How does a small helical protein hold on to a surface made mostly of loops? The site in question, on an arthropod L-dopachrome isomerase, mixes aromatic and aliphatic side chains with hydroxyls and exposed backbone. A binder has to cover the greasy parts while giving new partners to the polar groups it takes away from water.

The target sequence, which may be one domain of the protein, is: MPVLTVNTNVPADRIPADFLETSSKIVADTLGKPISYVMVHIAAGQQMSFAGDRATPCANCTLSSIGCISASQNKKTSKAISDLLDSKLAIPSDRMYINFVDLQPCNVGFNGSTF

The starting design, a 70-residue minibinder, is: SFERDVRAILRILERKLPGLKGKLDPTRAEIREFRREARRAVEEYARRHGVVFDDIDQAVNRLEALFFEI

Modelled complex:
Amino acid sequence: MPVLTVNTNVPADRIPADFLETSSKIVADTLGKPISYVMVHIAAGQQMSFAGDRATPCANCTLSSIGCISASQNKKTSKAISDLLDSKLAIPSDRMYINFVDLQPCNVGFNGSTF
Amino acid sequence: SFERDVRAILRILERKLPGLKGKLDPTRAEIREFRREARRAVEEYARRHGVVFDDIDQAVNRLEALFFEI
């Protein structure tokens, strides 16, 4: 059930048409989880700044998952997401943060209950 | 315990549904089949072992998560 959320000042018209599909595949492949349970959300055109600069592309990201959140895995996932956002959205890797959140099954709602 | 019971049921489902085990991208129809079989397995296990599940939907969700590694 991985969820990637991306908030960025990159304008909506610069988001590639296949970004949600491509990012979903990257998340699934990087975590070794089925793509059918992956969610990606991107909020473009947001009012944001990084180091006092509101014009240069930046991003505030969260990746939450039941498991596959650890010091070693997070390094791999950070690399994969940073490369994705740089190559697809022209966001420099030093102008994004990714918050990793390990979720307990009981803290994830699904089908009207929890895991 | 819940964790022990769910793991026991998981092993039953892995034997019963070998065509779905390890499938990286199950279809919506395959997920529905899994959930139907999982609910049946939870109910049968509860009856056989005198176990009460506070929330059968949660047990089914947990089995889905473990089986497909979601």
């Amino acid at each position: 059930m991985p969820v990637l959320t991306v908030n960025t000042n990159v304008p909506a018209d610069r988001i590639p048409a296949d970004f949600l599909e491509t990012s979903s595949k990257i998340v699934a492949d990087t975590l070794g989880k089925p793509i059918s349970y992956v969610m990606v959300h991107i909020a473009a055109g947001q009012q944001m700044s990084f180091a006092g600069d509101r014009a240069t592309p930046c991003a505030n990201c969260t990746l939450s998952s039941i498991g596959c959140i650890s010091a070693s895995q997070n390094k791999k996932t950070s690399k994969a997401i940073s490369d994705l956002l740089d190559s697809k959205l022209a966001i420099p890797s030093d102008r994004m943060y990714i918050n990793f959140v390990d979720l307990q099954p009981c803290n994830v709602g699904f089908n009207g209950s929890t895991f | 315990s819940f964790e022990r019971d769910v793991r026991a049921i998981l092993r039953i489902l892995e034997r019963k549904l070998p065509g779905l085990k390890g499938k990286l991208d199950p279809t919506r129809a395959e997920i529905r089949e899994f959930r139907r079989e999982a609910r049946r397995a939870v109910e049968e296990y509860a009856r056989r072992h005198g176990v009460v599940f506070d929330d059968i939907d949660q047990a089914v969700n947990r089995l889905e998560a473990l089986f497909f590694e979601i």

Nothing here has been tested at the bench, and every structure and change in binding is a model's prediction.

At the start, a binder loop around D25 and P26 lies against target I35 and S36. The binder's third helix runs past target Y37 and the stretch from F110 to F115, and its last residue, I70, reaches target M1. Each trial alters the parent sequence, meaning the best design so far, and its substitutions are carried forward only if predicted binding improves.

Q: Binder P26, in the loop, makes a hydrogen bond through its backbone to target S36. What does P26L do?

A: The variant is predicted to bind better and becomes the parent sequence. L26 keeps that bond, and the changes appear elsewhere. Binder L24 now rests on target P34 and pairs backbone to backbone with target I35, while binder F68 meets target Y37. Binder I31, R62 and I70 let go of target Y37, P105 and P34, respectively. Removing proline's ring may let the loop settle differently, with leucine suiting the new arrangement.

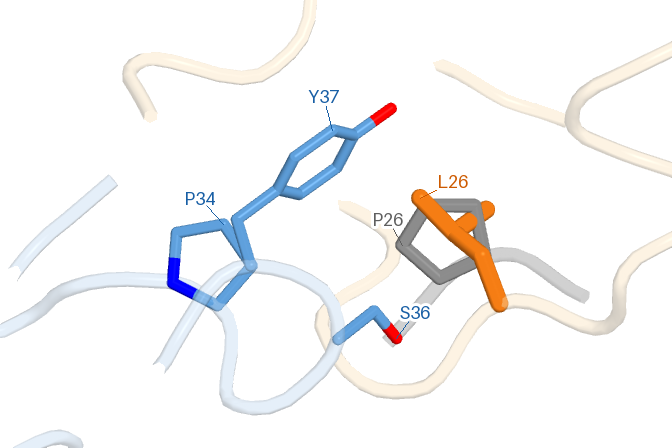
The binder substitution P26L, with the old side chain gray, the new one orange, and target P34, S36 and Y37 blue. Here and below, any dashes link polar atoms that lie close in one sampled model; the text follows the consensus of the predictions, so the two can differ.

Q: Binder L24 touches target P34 and bonds to the backbone of I35. Binder I70 pairs with the backbone of target M1 and lies against Y37 and F115. What follows from L24S with I70W?

A: Predicted binding is far worse. S24 adds a backbone bond to target S36. W70 spreads over target M1, K33, P34, Y37, I66 and F115, but trades the backbone bond with M1 for one to K33, and binder R62 leaves target F115. The bulky indole may displace the chain's end, though this pair cannot show which substitution is responsible.

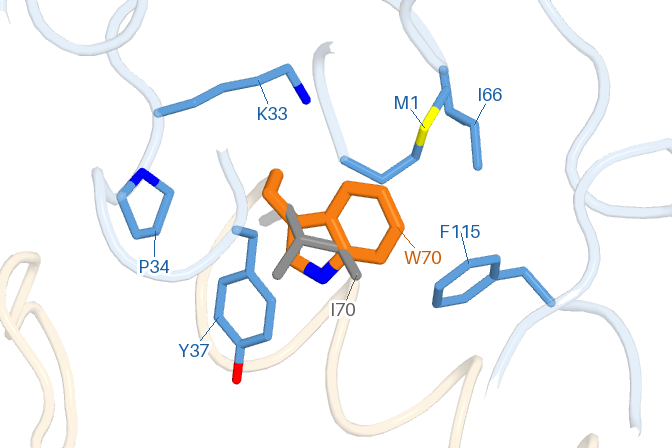
I70W among target M1, K33, P34, Y37, I66 and F115.

Q: Binder F68, on the third helix, leans on target Y37. How does F68A fare?

A: It is predicted to bind far worse. Alanine still reaches Y37, but the binder loop loses the backbone bonds from L24 to target I35 and from L26 to target S36. The phenyl ring probably helps to seat the loop as well as covering the tyrosine.

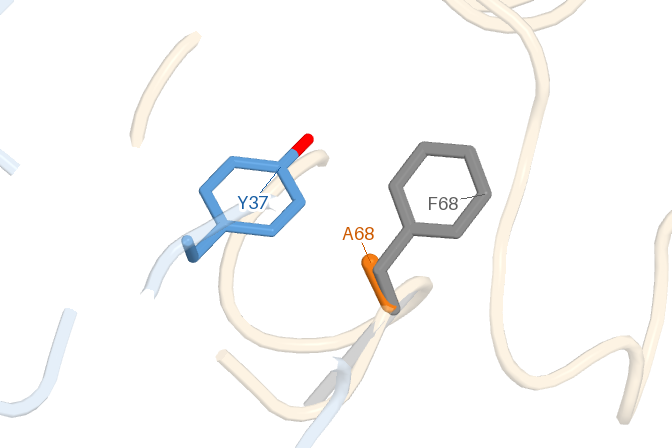
F68A beside target Y37.

Q: Binder I70 contacts target M1, Y37 and F115. What happens with I70W alone?

A: The prediction is far worse binding, and the model cannot place the binder with confidence, so there are no new contacts to interpret. Tryptophan is enough to do harm without L24S, plausibly because it is too large here.

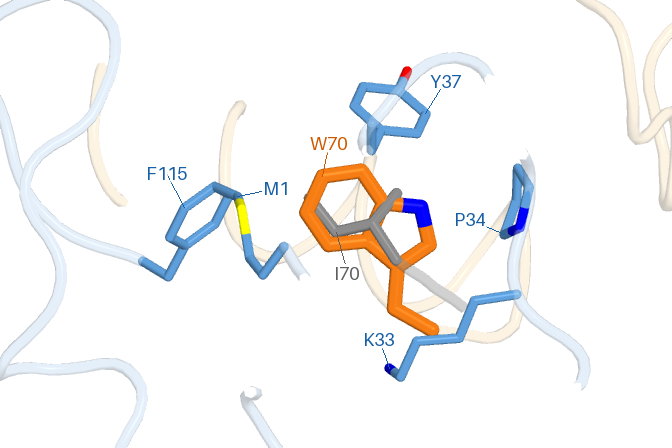
I70W with target M1, K33, P34, Y37 and F115.

Q: Binder L24 sits on target P34 and I35, and binder I70 on target M1, Y37 and F115. What about L24I with I70F?

A: This pair is predicted to bind worse. I24 exchanges the backbone bond with target I35 for one to S36. F70 keeps the old contacts and adds target K33 and P34. Either a shifted loop or a crowded chain end could be the cost, and touching more of the target evidently does not guarantee a gain.

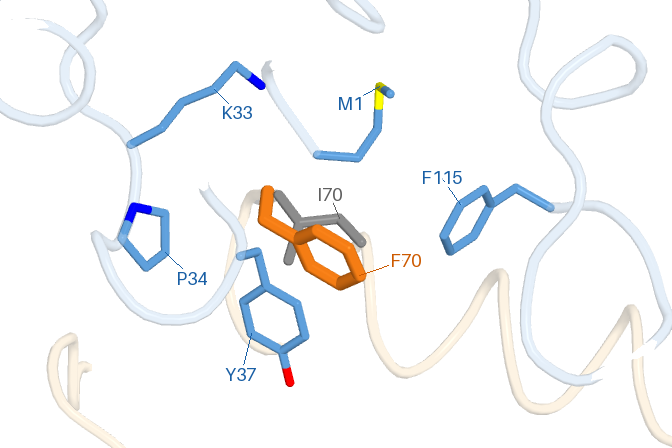
I70F near target M1, K33, P34, Y37 and F115.

Q: Binder K23 only grazes target P34, and binder L26 bonds through its backbone to target S36. What do K23A and L26A do together?

A: Modelled binding gets worse. Both alanines keep those contacts, but binder L24 loses its bond to target I35 and binder D25 stops resting on that residue. Binder I31 replaces F68 against target Y37. Much of this reverses the rearrangement seen with P26L, which points to L26A without clearing K23A.

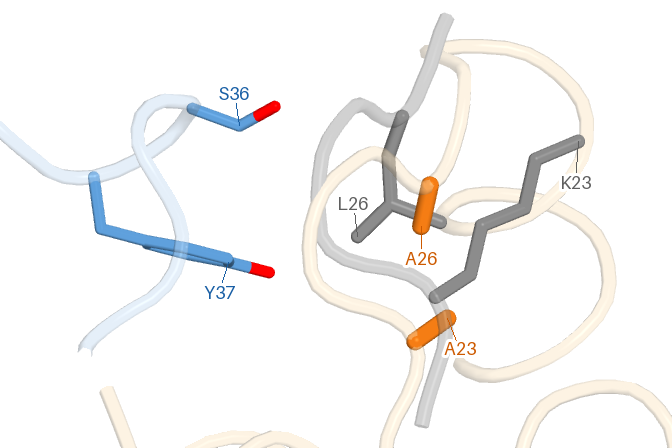
L26A and K23A, with target S36 and Y37.

Q: Binder L26 meets target S36 through its backbone. Where does L26H lead?

A: The histidine variant is predicted to bind worse. The bond remains, and binder I31 and R62 regain target Y37 and P105, so the contacts do not explain the result. Leucine may favor a loop shape that the other residues tried here support less well.

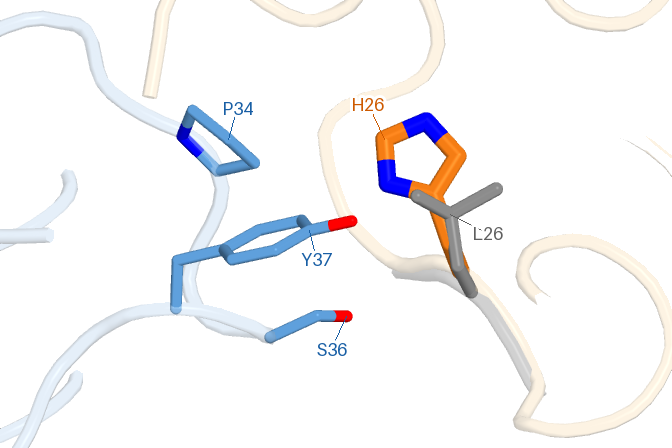
L26H alongside target P34, S36 and Y37.

Q: In the parent sequence, the binder's loop residue D25 lies against target I35. Does D25N, which removes its charge, make a difference?

A: Predicted binding is about the same, and aspartate stays. Asparagine rests on I35 too, suggesting that the charge matters little.

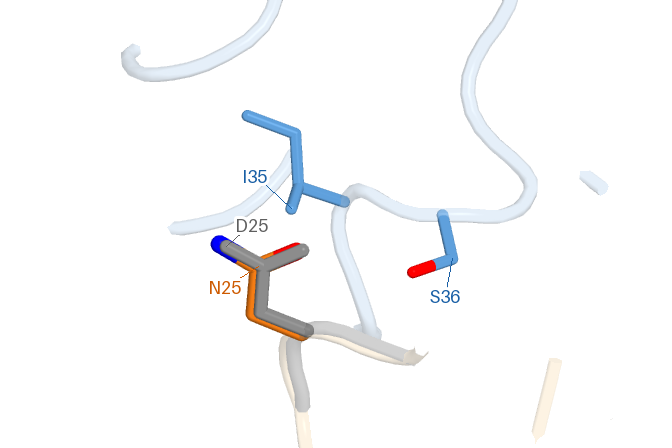
D25N next to target I35 and S36.

Q: Binder D55, in a loop, hydrogen-bonds to target S113, and binder R62, on the third helix, lies against target F115. What comes of D55Y with R62A?

A: The design is predicted to bind far worse. Neither new residue holds a lasting contact with the target. Binder Q58 also loses its bond to target T114, and binder N61 its packing against target F110. These neighbors seem to support one another, although the effects of the two substitutions cannot be separated.

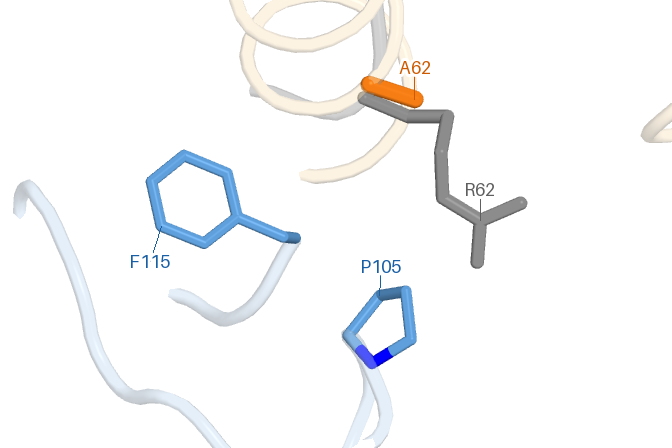
R62A with target P105 and F115.

Q: Binder D25 rests on target I35. What is the effect of the longer side chain in D25Q?

A: There is no appreciable change in predicted binding, so the parent sequence stands. Glutamine makes the same contact, and the position appears to have room for extra length.

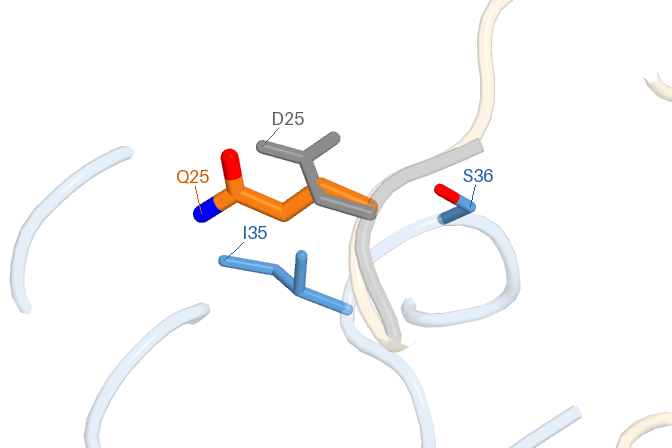
D25Q beside target I35 and S36.

Q: Binder I70 pairs with the backbone of target M1 and touches Y37 and F115. How does its isomer do, in I70L?

A: Leucine is predicted to bind worse. It retains those contacts and adds target P34 and a backbone bond to K33, while binder F68 gives way to I31 on target Y37. Every design that replaces I70 has fallen behind, so isoleucine's compact, beta-branched shape may be what fits here.

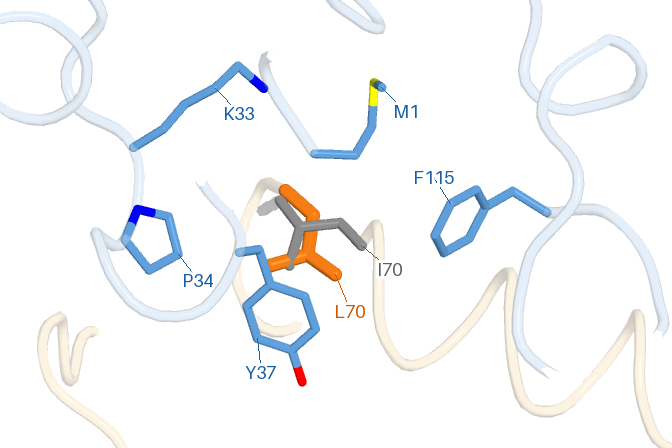
I70L among target M1, K33, P34, Y37 and F115.

Q: Binder L24 touches target P34 and pairs with the backbone of I35, while binder E69, near the chain's end, only brushes target K33 and P34. What do L24Y and E69Q bring?

A: Together they are predicted to bind better, and both enter the parent sequence. Y24 keeps the backbone pairing, lies against target A28 and I35, and hydrogen-bonds to target D29. Q69 makes a backbone bond to target K33. Binder D25 regains its bond to target S36, and binder R62 returns to target P105. Tyrosine's ring and hydroxyl seem well matched to a target helix offering a methyl group beside a carboxylate, but the credit belongs to the pair.

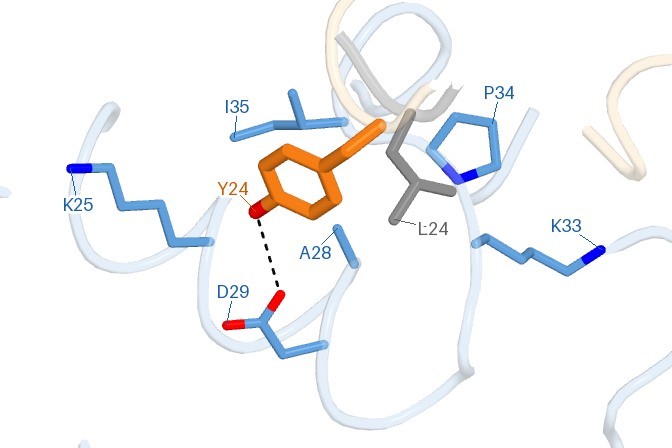
L24Y with target K25, A28, D29, K33, P34 and I35.

Q: Binder D25 now bonds to target S36 as well as touching I35. What does D25Y do in this setting?

A: Computed binding is essentially unchanged, and the substitution is not kept. Tyrosine stays on I35 without the bond to S36. Since asparagine and glutamine are tolerated too, simple contact with target I35 may be all this position needs.

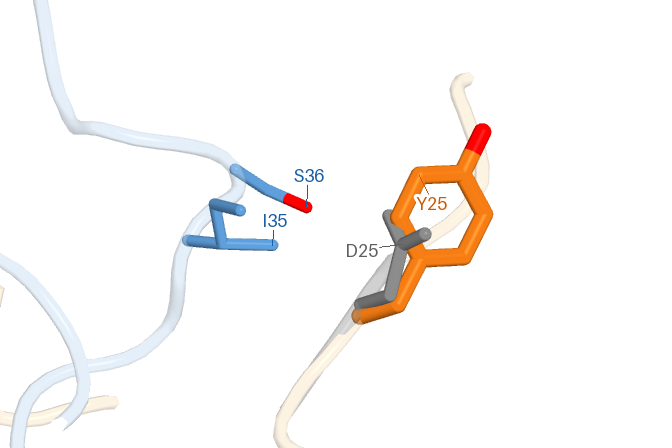
D25Y near target I35 and S36.

Q: Binder Q58, on the third helix, hydrogen-bonds to target T114 and the backbone of F115, and also lies against F115. How does Q58V turn out?

A: It is predicted to bind worse. Valine hardly reaches target S113, T114 and F115. Binder D55 loses its bond to target S113, and binder N61 and R62 lose their packing on target F110 and F115, although binder E64 picks up F110. A short hydrocarbon cannot replace the amide's hydrogen bonds, which probably help hold the neighbors in place.

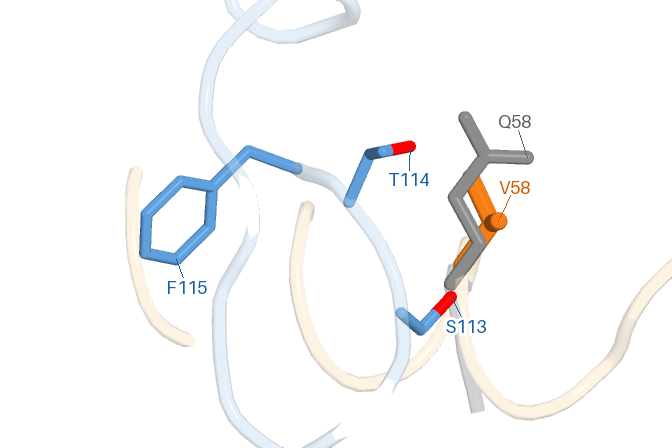
Q58V facing target S113, T114 and F115.

Q: One helical turn along, binder N61 bonds to the backbone of target F110 and T114 and nestles against F110 and F115. What happens with N61Q?

A: Binding is expected to be worse. Q61 keeps the same contacts, but binder D55 parts from target S113 and binder F68 from target Y37. Accommodating the extra methylene may nudge the helix, with costs toward both ends.

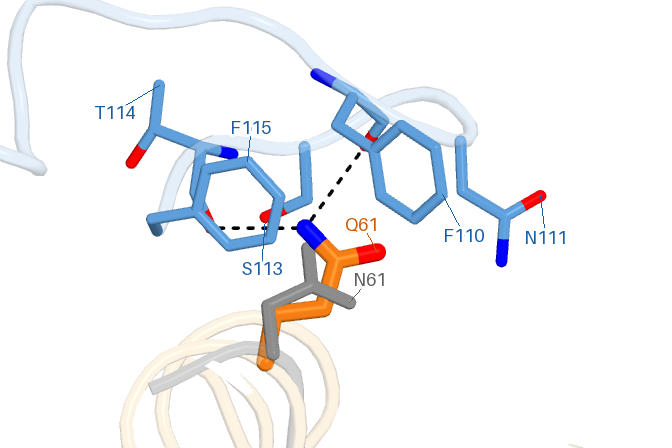
N61Q with target F110, N111, S113, T114 and F115.

Q: Binder N61 offers its amide to the backbone of target F110 and T114. What about N61D, which has nearly the same shape?

A: This variant is predicted to bind far worse. Only the packing against target F115 survives at this position. Asparagine can donate hydrogen bonds to backbone carbonyls and charged aspartate cannot, which likely explains the loss, along with the cost of putting a charge beside aromatic rings.

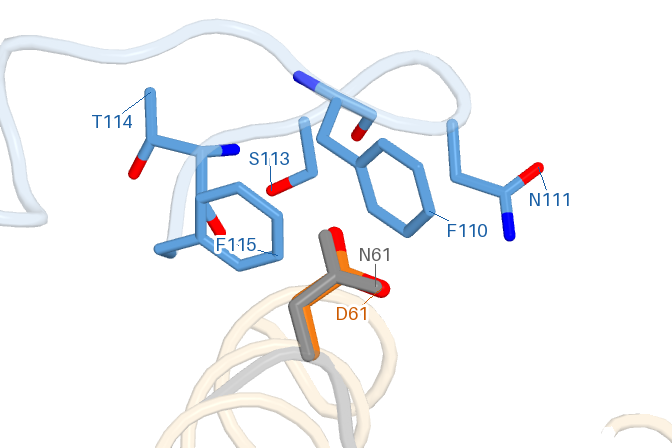
N61D amid target F110, N111, S113, T114 and F115.

Q: Binder A65, on the third helix, touches target F115. What does A65L do?

A: The design is predicted to bind better, and the substitution is kept. Leucine stays on F115 and extends to target I66 and P105. It probably fills a hydrophobic hollow that a methyl group leaves partly empty.

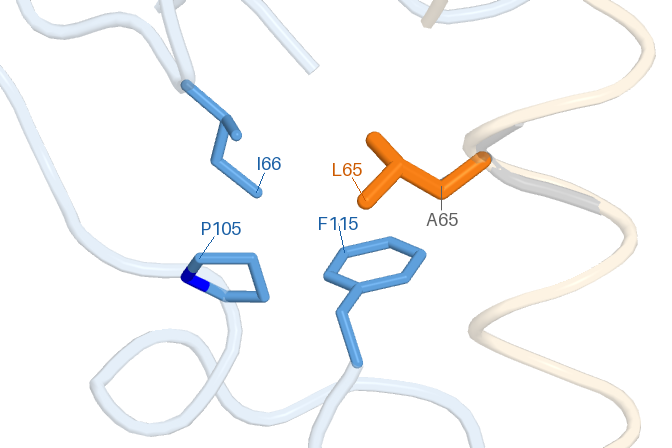
A65L with target I66, P105 and F115.

The best design overall carries L24Y, P26L, A65L and E69Q. It is predicted to bind far better than the starting design, and its interface is modelled with confidence.

Its sequence is: SFERDVRAILRILERKLPGLKGKYDLTRAEIREFRREARRAVEEYARRHGVVFDDIDQAVNRLELLFFQI

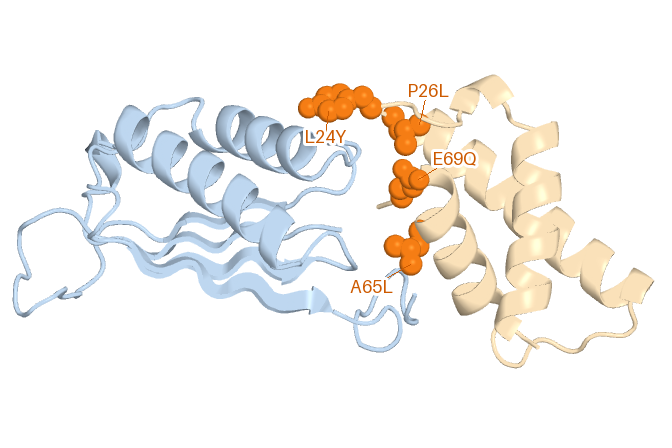
The whole final complex, with the target pale blue, the binder pale orange, and side chains that differ from the start as orange spheres.

What, then, does this target want? Along target F110 to F115, the predictions favor polar groups of exact reach: asparagine at binder position 61 and glutamine at 58, flanked by D55 and R62, which were tested only together. Beside them, they favor leucine at binder position 65 against target I66, P105 and F115. Target Y37 is best served by keeping binder F68, with the untested E64 supplying a hydrogen bond, and isoleucine is preferred at binder position 70, where the backbone pairs with target M1.

In the binder loop, the predictions favor backbone bonds to target I35 and S36, leucine at position 26, and tyrosine at 24 reaching target A28 and D29, a gain seen only in company with binder Q69. Binder position 25 accepts every side chain tried. The things to avoid in the binder are a negative charge or extra length at 61, a short hydrophobic residue at 58, replacing D55 and R62 together, cutting F68 down to alanine, and a bulkier or differently branched residue at 70, even one that touches more of the target.